# Designing a nanobody against an archaeal glycine cleavage H protein

The target is the probable glycine cleavage system H protein from Candidatus Bathyarchaeota archaeon.

Target sequence: MSEKYILREGFYYIPDHTWVEVLPDGTVRVGITDYAQKMLKTVRRVRLENVGTEVSQYEPFGVIESTKATSDLIAPVSGIIKQVNERVLKQPSLVNVDPYGAGWLVIIQPTKWDEEKDELLTAEEYSQYQQ

Starting nanobody, numbered sequentially along the chain: DVQLVESGGGLVQPGGSLRLSCAYSGSTSGVTIVDWYRQAPGKERELVAGIVFPRYTGADSTNYADSVKGRFTISRDSAKNTVYLQMNSLKPEDTAVYYCNADGLGPAYYGVYWGQGTQVTVSS

Computed backbone of the complex, before any changes:
């Protein structure tokens, strides 16, 4: 029996299961999808690169540890981390409870947005990467 | 911005009950988490209970510090933008200033907002 996974219309995604919410100031908020958090099961720990760190598209910006696995958190765009979610560091289960809201992970200031934005997937396109 | 006002604190005997209220106002549509913290004299502020309002479908999710599980209950009235902390079987070690705290994910901003606090004193 196939499982339904929640997606946010108006967000963008990469196949590595991170989502992108474009904010009015041009920064992006980033987290993992409902599919990813369900596949991971109970999240036990989140480790994130520090504010000020430069990351490249498709490279790790952190690590997530769950009862099932430890996985890299993959940056959906190149940029500079401007903010990290301190509450998720103290309460990792927020990733399970509200992956698109309180479970957000980082805010990135993109450095290559014009060339990278066309590689991002819509919710409909990303749904093809769910099993 | 979100403004938070706590109320309901006071002096109560051991074993008694109090109900704290946290009314939040302002840019409230983005509020995703409301927590109760407490700070006793000479101690660091500690999380007591939290309630998460999922942005999509799903029921509210609550969490509690081990020291209050089974005695305290967090709840909300979304129509009134108010979160409650029902505190039963109060003990002297529950004496503290209680603060509510809100996490707001407005369309443009992330913010963490605090109230002014309300004193709870458990003493015979």
């Amino acid at each position: 029996m196939s499982e339904k996974y929640i997606l946010r219309e108006g967000f963008y995604y990469i196949p590595d299961h991170t989502w992108v919410e474009v904010l009015p100031d041009g920064t992006v908020r980033v987290g993992i999808t409902d599919y990813a958090q369900k596949m991971l099961k109970t999240v036990r720990r989140v480790r994130l690169e520090n504010v000020g760190t430069e990351v490249s598209q498709y490279e790790p910006f952190g690590v997530i540890e769950s009862t099932k696995a430890t996985s890299d958190l993959i940056a959906p765009v190149s940029g500079i981390i401007k903010q990290v979610n301190e509450r998720v560091l103290k309460q990792p289960s927020l990733v399970n409870v509200d992956p698109y809201g309180a479970g957000w992970l980082v805010i990135i200031q993109p450095t290559k947005w014009d060339e990278e934005k066309d590689e991002l997937l819509t919710a409909e396109e990303y749904s093809q990467y769910q099993q | 911005d979100v403004q938070l006002v706590e109320s309901g604190g006071g002096l109560v005997q051991p074993g008694g009950s109090l109900r704290l209220s946290c009314a939040y106002s302002g840019s409230t549509s983005g509020v995703t988490i409301v927590d109760w913290y407490r700070q006793a004299p000479g101690k660091e502020r500690e999380l007591v209970a939290g309630i998460v309002f999922p942005r999509y479908t799903g029921a509210d999710s609550t969490n509690y510090a081990d020291s209050v599980k089974g005695r305290f209950t967090i709840s909300r009235d979304s129509a009134k933008n108010t979160v409650y902390l029902q505190m039963n079987s109060l003990k002297p070690e529950d004496t503290a200033v209680y603060y509510c705290n809100a996490d707001g994910l407005g369309p443009a901003y992330y913010g963490v907002y605090w109230g002014q606090g309300t004193q709870v004193t458990v003493s015979s």

All structures and binding effects here are computed, not measured, and may be mistaken.

## L105F

What happens when the binder's Leu105, in CDR3, becomes phenylalanine?

Prediction: The substitution is expected to hurt binding badly. Leucine rests against the target's Arg29, Gly101 and Trp104, whereas the mutant cannot be placed on the target reliably. Both side chains are hydrophobic, so shape is the likely problem: a rigid ring may not fit where a branched chain does. The starting design remains the incumbent, the best so far.

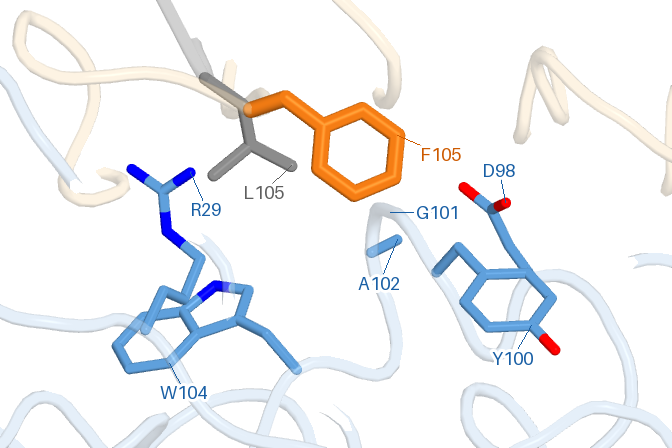
L105F overlaid on the earlier pose near target Arg29, Gly101 and Trp104, with the old side chain gray, the new one orange and target residues blue. Throughout, dashed lines are the polar contacts of just the one model drawn; the description keeps to bonds found in a majority of the models.

## A108G

How does CDR3 fare without the methyl group of Ala108?

Prediction: This change is expected to hurt, and it is dropped. Alanine only grazes the target's Pro24, yet the glycine mutant has no dependable pose. Such a faint contact does little to explain the result.

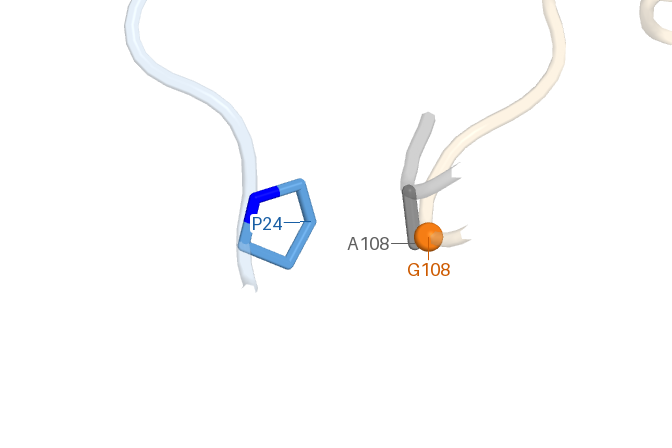
A108G beside the target's Pro24.

## P54Y, P107S and V112T

What comes of replacing prolines in CDR2 and CDR3 while making position 112 more polar?

Prediction: Together they are expected to hurt a great deal. The binder's Pro54 brushes target Val97 and Asp98, its Pro107 brushes Leu23 and Pro24, and Val112 makes no lasting contact. No convincing complex emerges for the mutant. Losing prolines could loosen the loops, but no single substitution can be blamed, and none is kept.

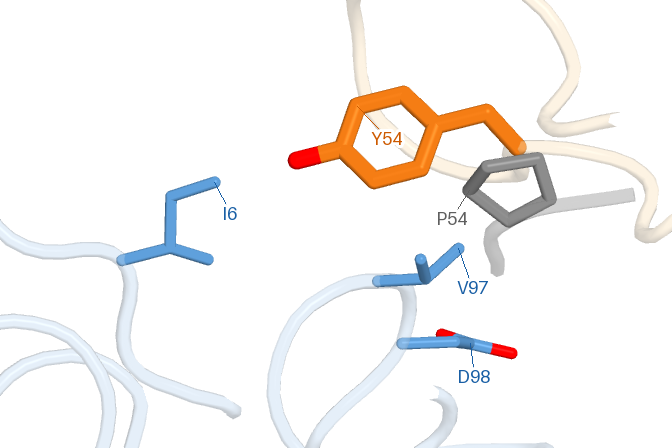
P54Y overlaid on the earlier pose, near target Ile6, Val97 and Asp98.

## G50W

What does a tryptophan do in place of Gly50 in CDR2?

Prediction: It is expected to help, and G50W enters the incumbent. Glycine has no side chain to offer, while the large indole ring reaches the target's Gln91. The new packing plausibly outweighs a contact lost elsewhere, between the binder's framework Ser61 and target Val97.

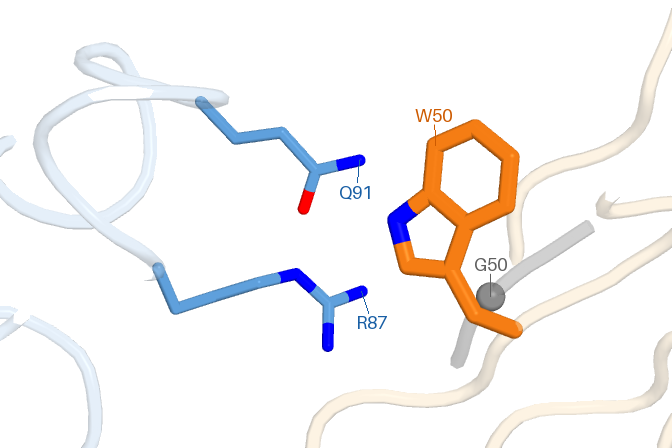
G50W with the target's Arg87 and Gln91.

## T57V

Does it matter if CDR2's Thr57 trades its hydroxyl for a methyl?

Prediction: Binding is expected to stay about the same, so the incumbent stands. Threonine hydrogen-bonds to the backbone of target Val97 and leans on Pro99. Valine holds neither contact, and the binder's Tyr56 also loses its hydrogen bond to target Arg8. These interactions appear dispensable, perhaps because water can satisfy the same polar groups.

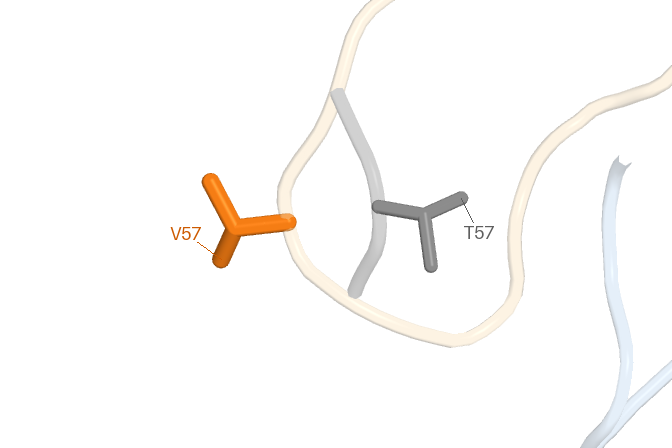
T57V with the old binder overlaid on the new pose and no target residue near enough to draw.

## V52L

What if Val52 in CDR2 grows by one carbon?

Prediction: Leucine is expected to hurt severely. Valine sits against the target's hydrophobic Leu94 and Val97, and with leucine the binder finds no trustworthy pose. The chemistry is nearly unchanged, which suggests a space suited to a short side chain that branches near the backbone. Val52 stays.

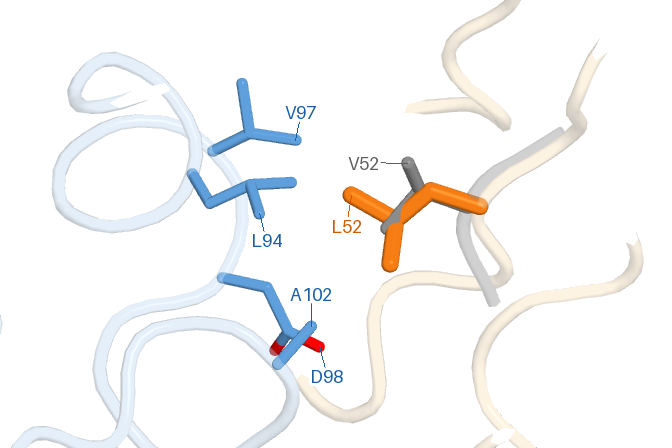
V52L among target Leu94, Val97, Asp98 and Ala102.

## G104N

How does an asparagine affect CDR3 at Gly104?

Prediction: G104N is expected to hurt markedly and is discarded. Glycine just skims the target's Trp104, and asparagine makes no stable contact.

The surroundings rearrange. The binder's Trp50 picks up target Leu94, Tyr56 picks up Pro99, and Asn101 hydrogen-bonds to Arg87. Meanwhile, binder Tyr56 lets go of target Arg8, and binder Thr32 leaves Ala102. This mix of gains and losses does not clearly account for so large a drop.

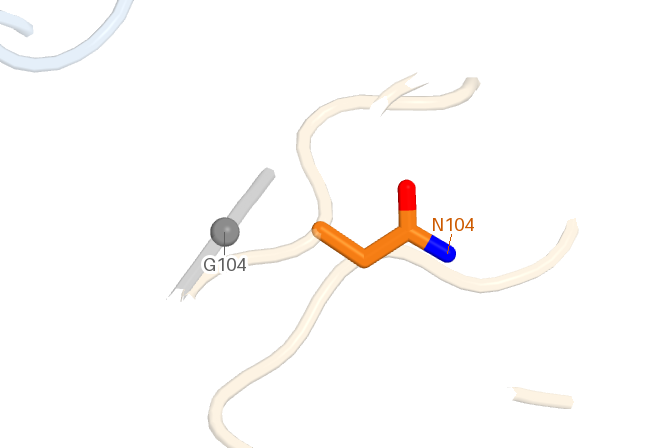
G104N, with no target residue close enough to show.

## R55K, Y56F and Y110W

What follows from conservative swaps at positions 55 and 56 in CDR2 and 110 in CDR3?

Prediction: The combination is expected to hurt, leaving the incumbent unchanged. The binder's Arg55 forms a salt bridge with target Glu21, hydrogen-bonds to the Tyr100 backbone and lies against Gly101, despite the like charge of nearby Arg29. Lysine retains only a backbone hydrogen bond to Asp98.

Binder Phe56 still packs against target Arg8 and Tyr100, but lacks tyrosine's Ile6 contact and hydrogen bond to Arg8. Binder Trp110 keeps the packing with target Gln83 and Ile107 but loses the hydrogen bond to Gln83. Arginine's lost network is a plausible cause, though the effects cannot be separated.

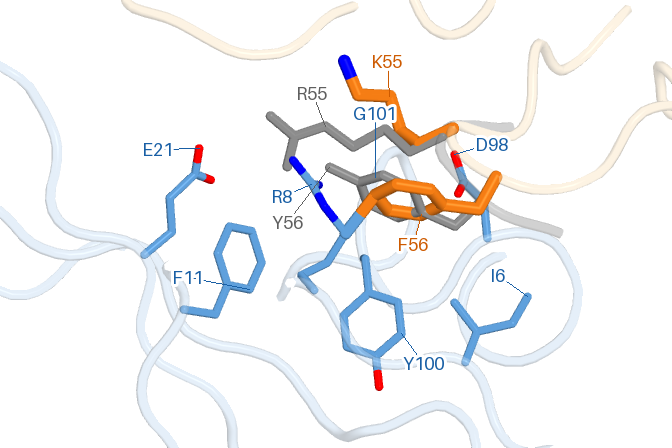
R55K and Y56F near target Arg8, Glu21, Asp98 and Tyr100.

## R55E

What is the effect of reversing the charge at the binder's position 55?

Prediction: Glutamate is expected to hurt heavily, and Arg55 is retained. The mutant has no credible pose. Glutamate might seem a match for the target's Arg29, but it would also face Glu21, arginine's salt-bridge partner, and its carboxylate cannot donate a hydrogen bond to the Tyr100 backbone. The site seems to favor a long, positive hydrogen-bond donor.

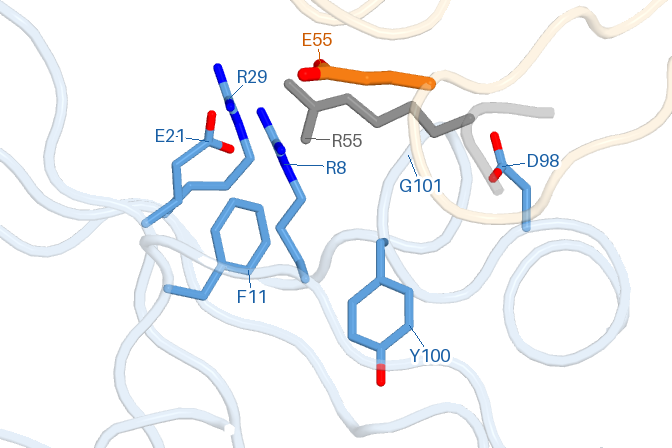
R55E overlaid on the earlier pose, near target Glu21, Arg29, Asp98 and Tyr100.

## W50Y

How does tyrosine compare with tryptophan at the binder's position 50?

Prediction: The swap is expected to help, making the Tyr50 mutant the incumbent. Both rings pack against the target's Gln91, so the contacts do not explain the gain. A smaller ring with a polar tip may simply sit more comfortably next to glutamine.

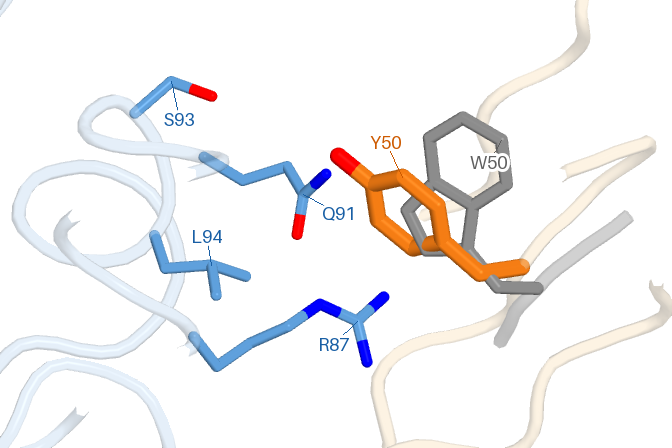
W50Y near target Arg87, Gln91, Ser93 and Leu94.

## F53V

What happens when CDR2's Phe53 shrinks to valine?

Prediction: This substitution is expected to hurt substantially and is not kept. Either side chain makes only glancing contact with target Asp98, but other positions respond. The binder's Tyr50 loses Gln91 and its Arg55 loses the hydrogen bond to the Tyr100 backbone, while its Val52 gains Asp98. Phenylalanine may brace the loop so that its neighbors meet the target properly.

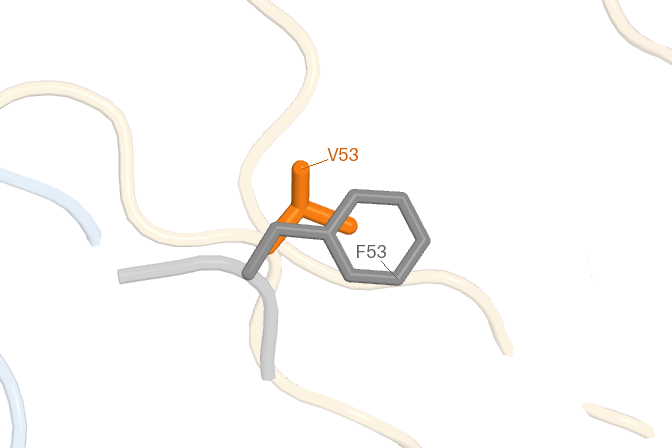
F53V, with no target residue within drawing range.

## L105W

How does tryptophan fare in place of the binder's Leu105?

Prediction: It is expected to hurt greatly, so leucine stays. The packing against target Arg29, Gly101 and Trp104 gives way to an uncertain pose. With phenylalanine behaving the same way, this patch probably has too little room for an aromatic ring.

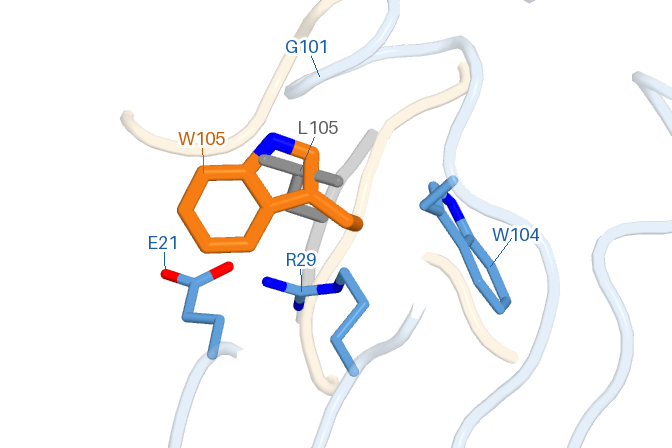
L105W overlaid on the earlier pose, near target Glu21, Arg29, Gly101 and Trp104.

## Y50E, Y56L and L105N

What if both of these CDR2 tyrosines are replaced and CDR3's Leu105 turns polar?

Prediction: The trio is expected to hurt severely and is set aside. In the incumbent, Tyr50 meets target Gln91, Tyr56 meets Ile6, Arg8 and Tyr100, and Leu105 meets Arg29, Gly101 and Trp104. The mutant cannot be docked with confidence. It probably gives up too much nonpolar packing surface, although each substitution's share is unknown.

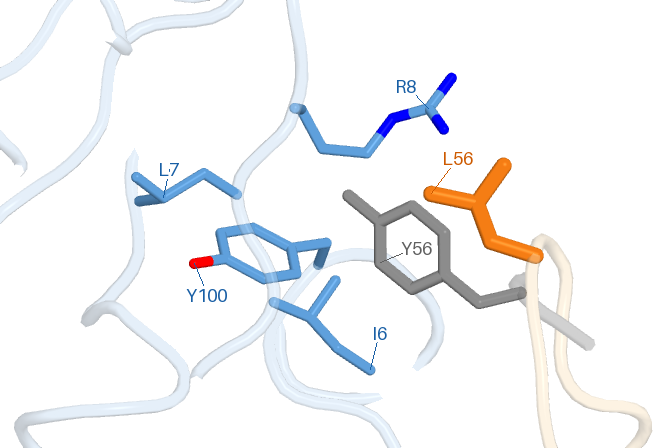
Y56L overlaid on the earlier pose, near target Ile6, Leu7, Arg8 and Tyr100.

## Y50G, G104Y and G111A

What results from returning position 50 to glycine while giving two CDR3 glycines side chains?

Prediction: This set is expected to hurt, and the incumbent holds. The binder's Gly50 cannot reach target Gln91, and neither Tyr104 nor Ala111 engages the target. The pose shifts: binder Val52, Pro54 and Thr57 gain target Leu94, Asp98 and Ile6, respectively. However, binder Thr32 loses Ala102, and Arg55 moves away from both Glu21 and Arg29. The result fits the earlier benefit of a ring at position 50, without isolating it.

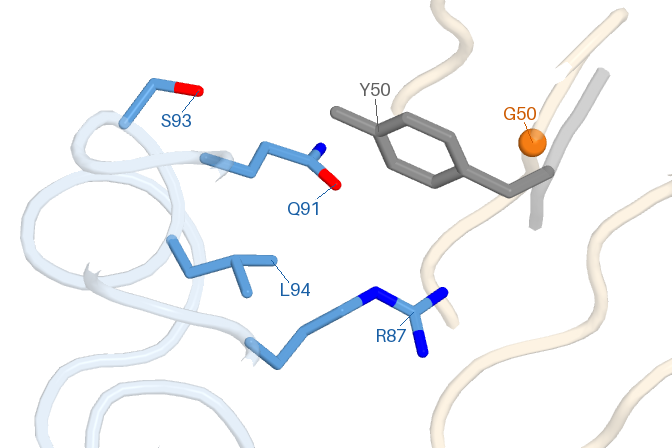
Y50G near target Arg87, Gln91, Ser93 and Leu94.

## P54I

What does isoleucine do in place of CDR2's Pro54?

Prediction: P54I is expected to help and joins the incumbent. Proline scarcely reaches the target's Asp98, whereas isoleucine packs against both Val97 and Asp98. Its branched hydrocarbon chain likely covers surface that the compact proline ring leaves open. Proline is evidently not essential to this loop.

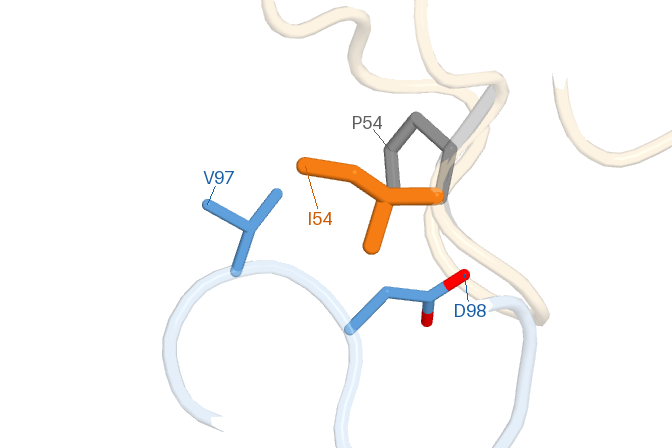
P54I beside target Val97 and Asp98.

## Y56F, G104Q and A108G

How do phenylalanine at CDR2 position 56, glutamine at CDR3 position 104 and glycine at 108 work together?

Prediction: They are expected to help, and all three are carried forward. The binder's Phe56 keeps target Arg8 and Tyr100 and adds Phe11, a suitable neighbor for a nonpolar ring. Binder Gln104 makes no persistent contact, while Gly108 gains a backbone hydrogen bond to target Lys82.

Elsewhere, binder Gly106 gains a backbone hydrogen bond to Arg29, Leu105 gains Gly101, and Val52 gains Asp98. Binder Thr32 loses Ala102, and Tyr110 gives up its packing and a hydrogen bond with Gln83. CDR3 may be settling differently, but no one substitution earns the credit. A108G alone was expected to hurt, so context seems to matter.

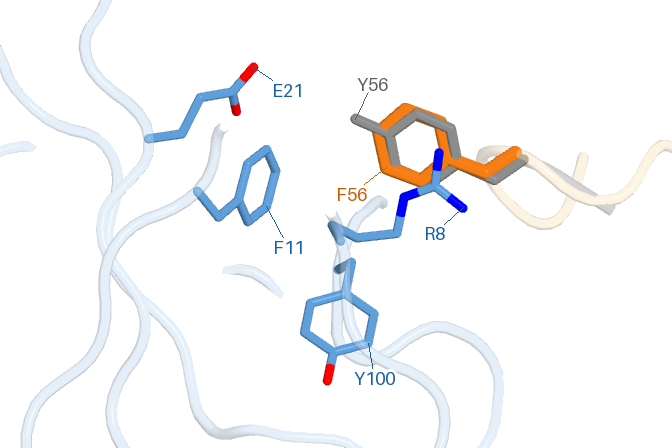
Y56F among target Arg8, Phe11, Glu21 and Tyr100.

## I33Q

What happens when CDR1's Ile33 becomes glutamine?

Prediction: Glutamine is expected to hurt badly, so Ile33 remains. Isoleucine nestles against the target's Arg87, Leu94 and Ala102, and the mutant yields no reliable complex. A polar amide probably suits this largely hydrocarbon surface poorly.

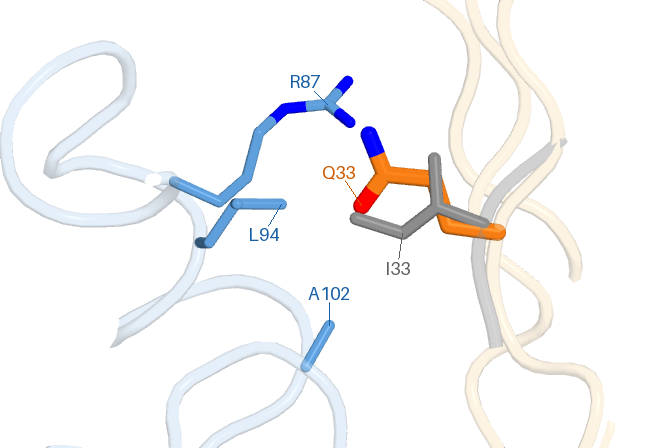
I33Q overlaid on the earlier pose, near target Arg87, Leu94 and Ala102.

## The final design

The best design overall carries G50Y, P54I, Y56F, G104Q and A108G. It has a confidently modelled interface and is predicted to bind far better than the starting nanobody.

Final sequence: DVQLVESGGGLVQPGGSLRLSCAYSGSTSGVTIVDWYRQAPGKERELVAYIVFIRFTGADSTNYADSVKGRFTISRDSAKNTVYLQMNSLKPEDTAVYYCNADQLGPGYYGVYWGQGTQVTVSS

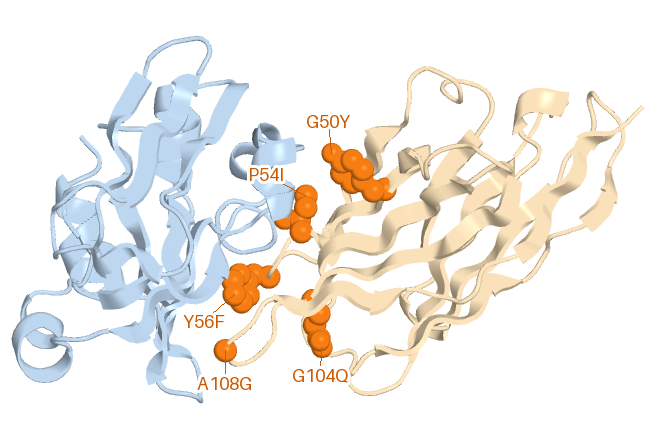
The whole final complex, with the target pale blue, the binder pale orange and side chains that differ from the start as orange spheres.

## What this target wants from a binder

The predictions favor closely sized aliphatic side chains at the binder's core contacts. Ile33 covers target Arg87, Leu94 and Ala102, Val52 and Ile54 lie along the Val97–Asp98 stretch, and Leu105 fits against Arg29, Gly101 and Trp104.

Aromatic rings are favored at binder position 50, preferably tyrosine against target Gln91, and at 56, facing Arg8, Phe11 and Tyr100. Phe53 seems to support CDR2 indirectly.

Among the polar contacts, the predictions favor arginine at binder position 55, pairing with target Glu21 and the Tyr100 backbone. The binder's Asp35 and Asp103 form salt bridges with target Arg87, though neither was varied. Binder residues 106, 108, 109 and 110 make backbone hydrogen bonds with target Arg29, Lys82 and Gln83, so the shape of CDR3 probably matters too.

On the binder, the predictions argue against rings at 105, leucine at 52, valine at 53, glutamine at 33, a negative charge at 55 and asparagine at 104. Added bulk is expected to help where it reaches uncovered target surface, and to hurt where the fit already appears snug.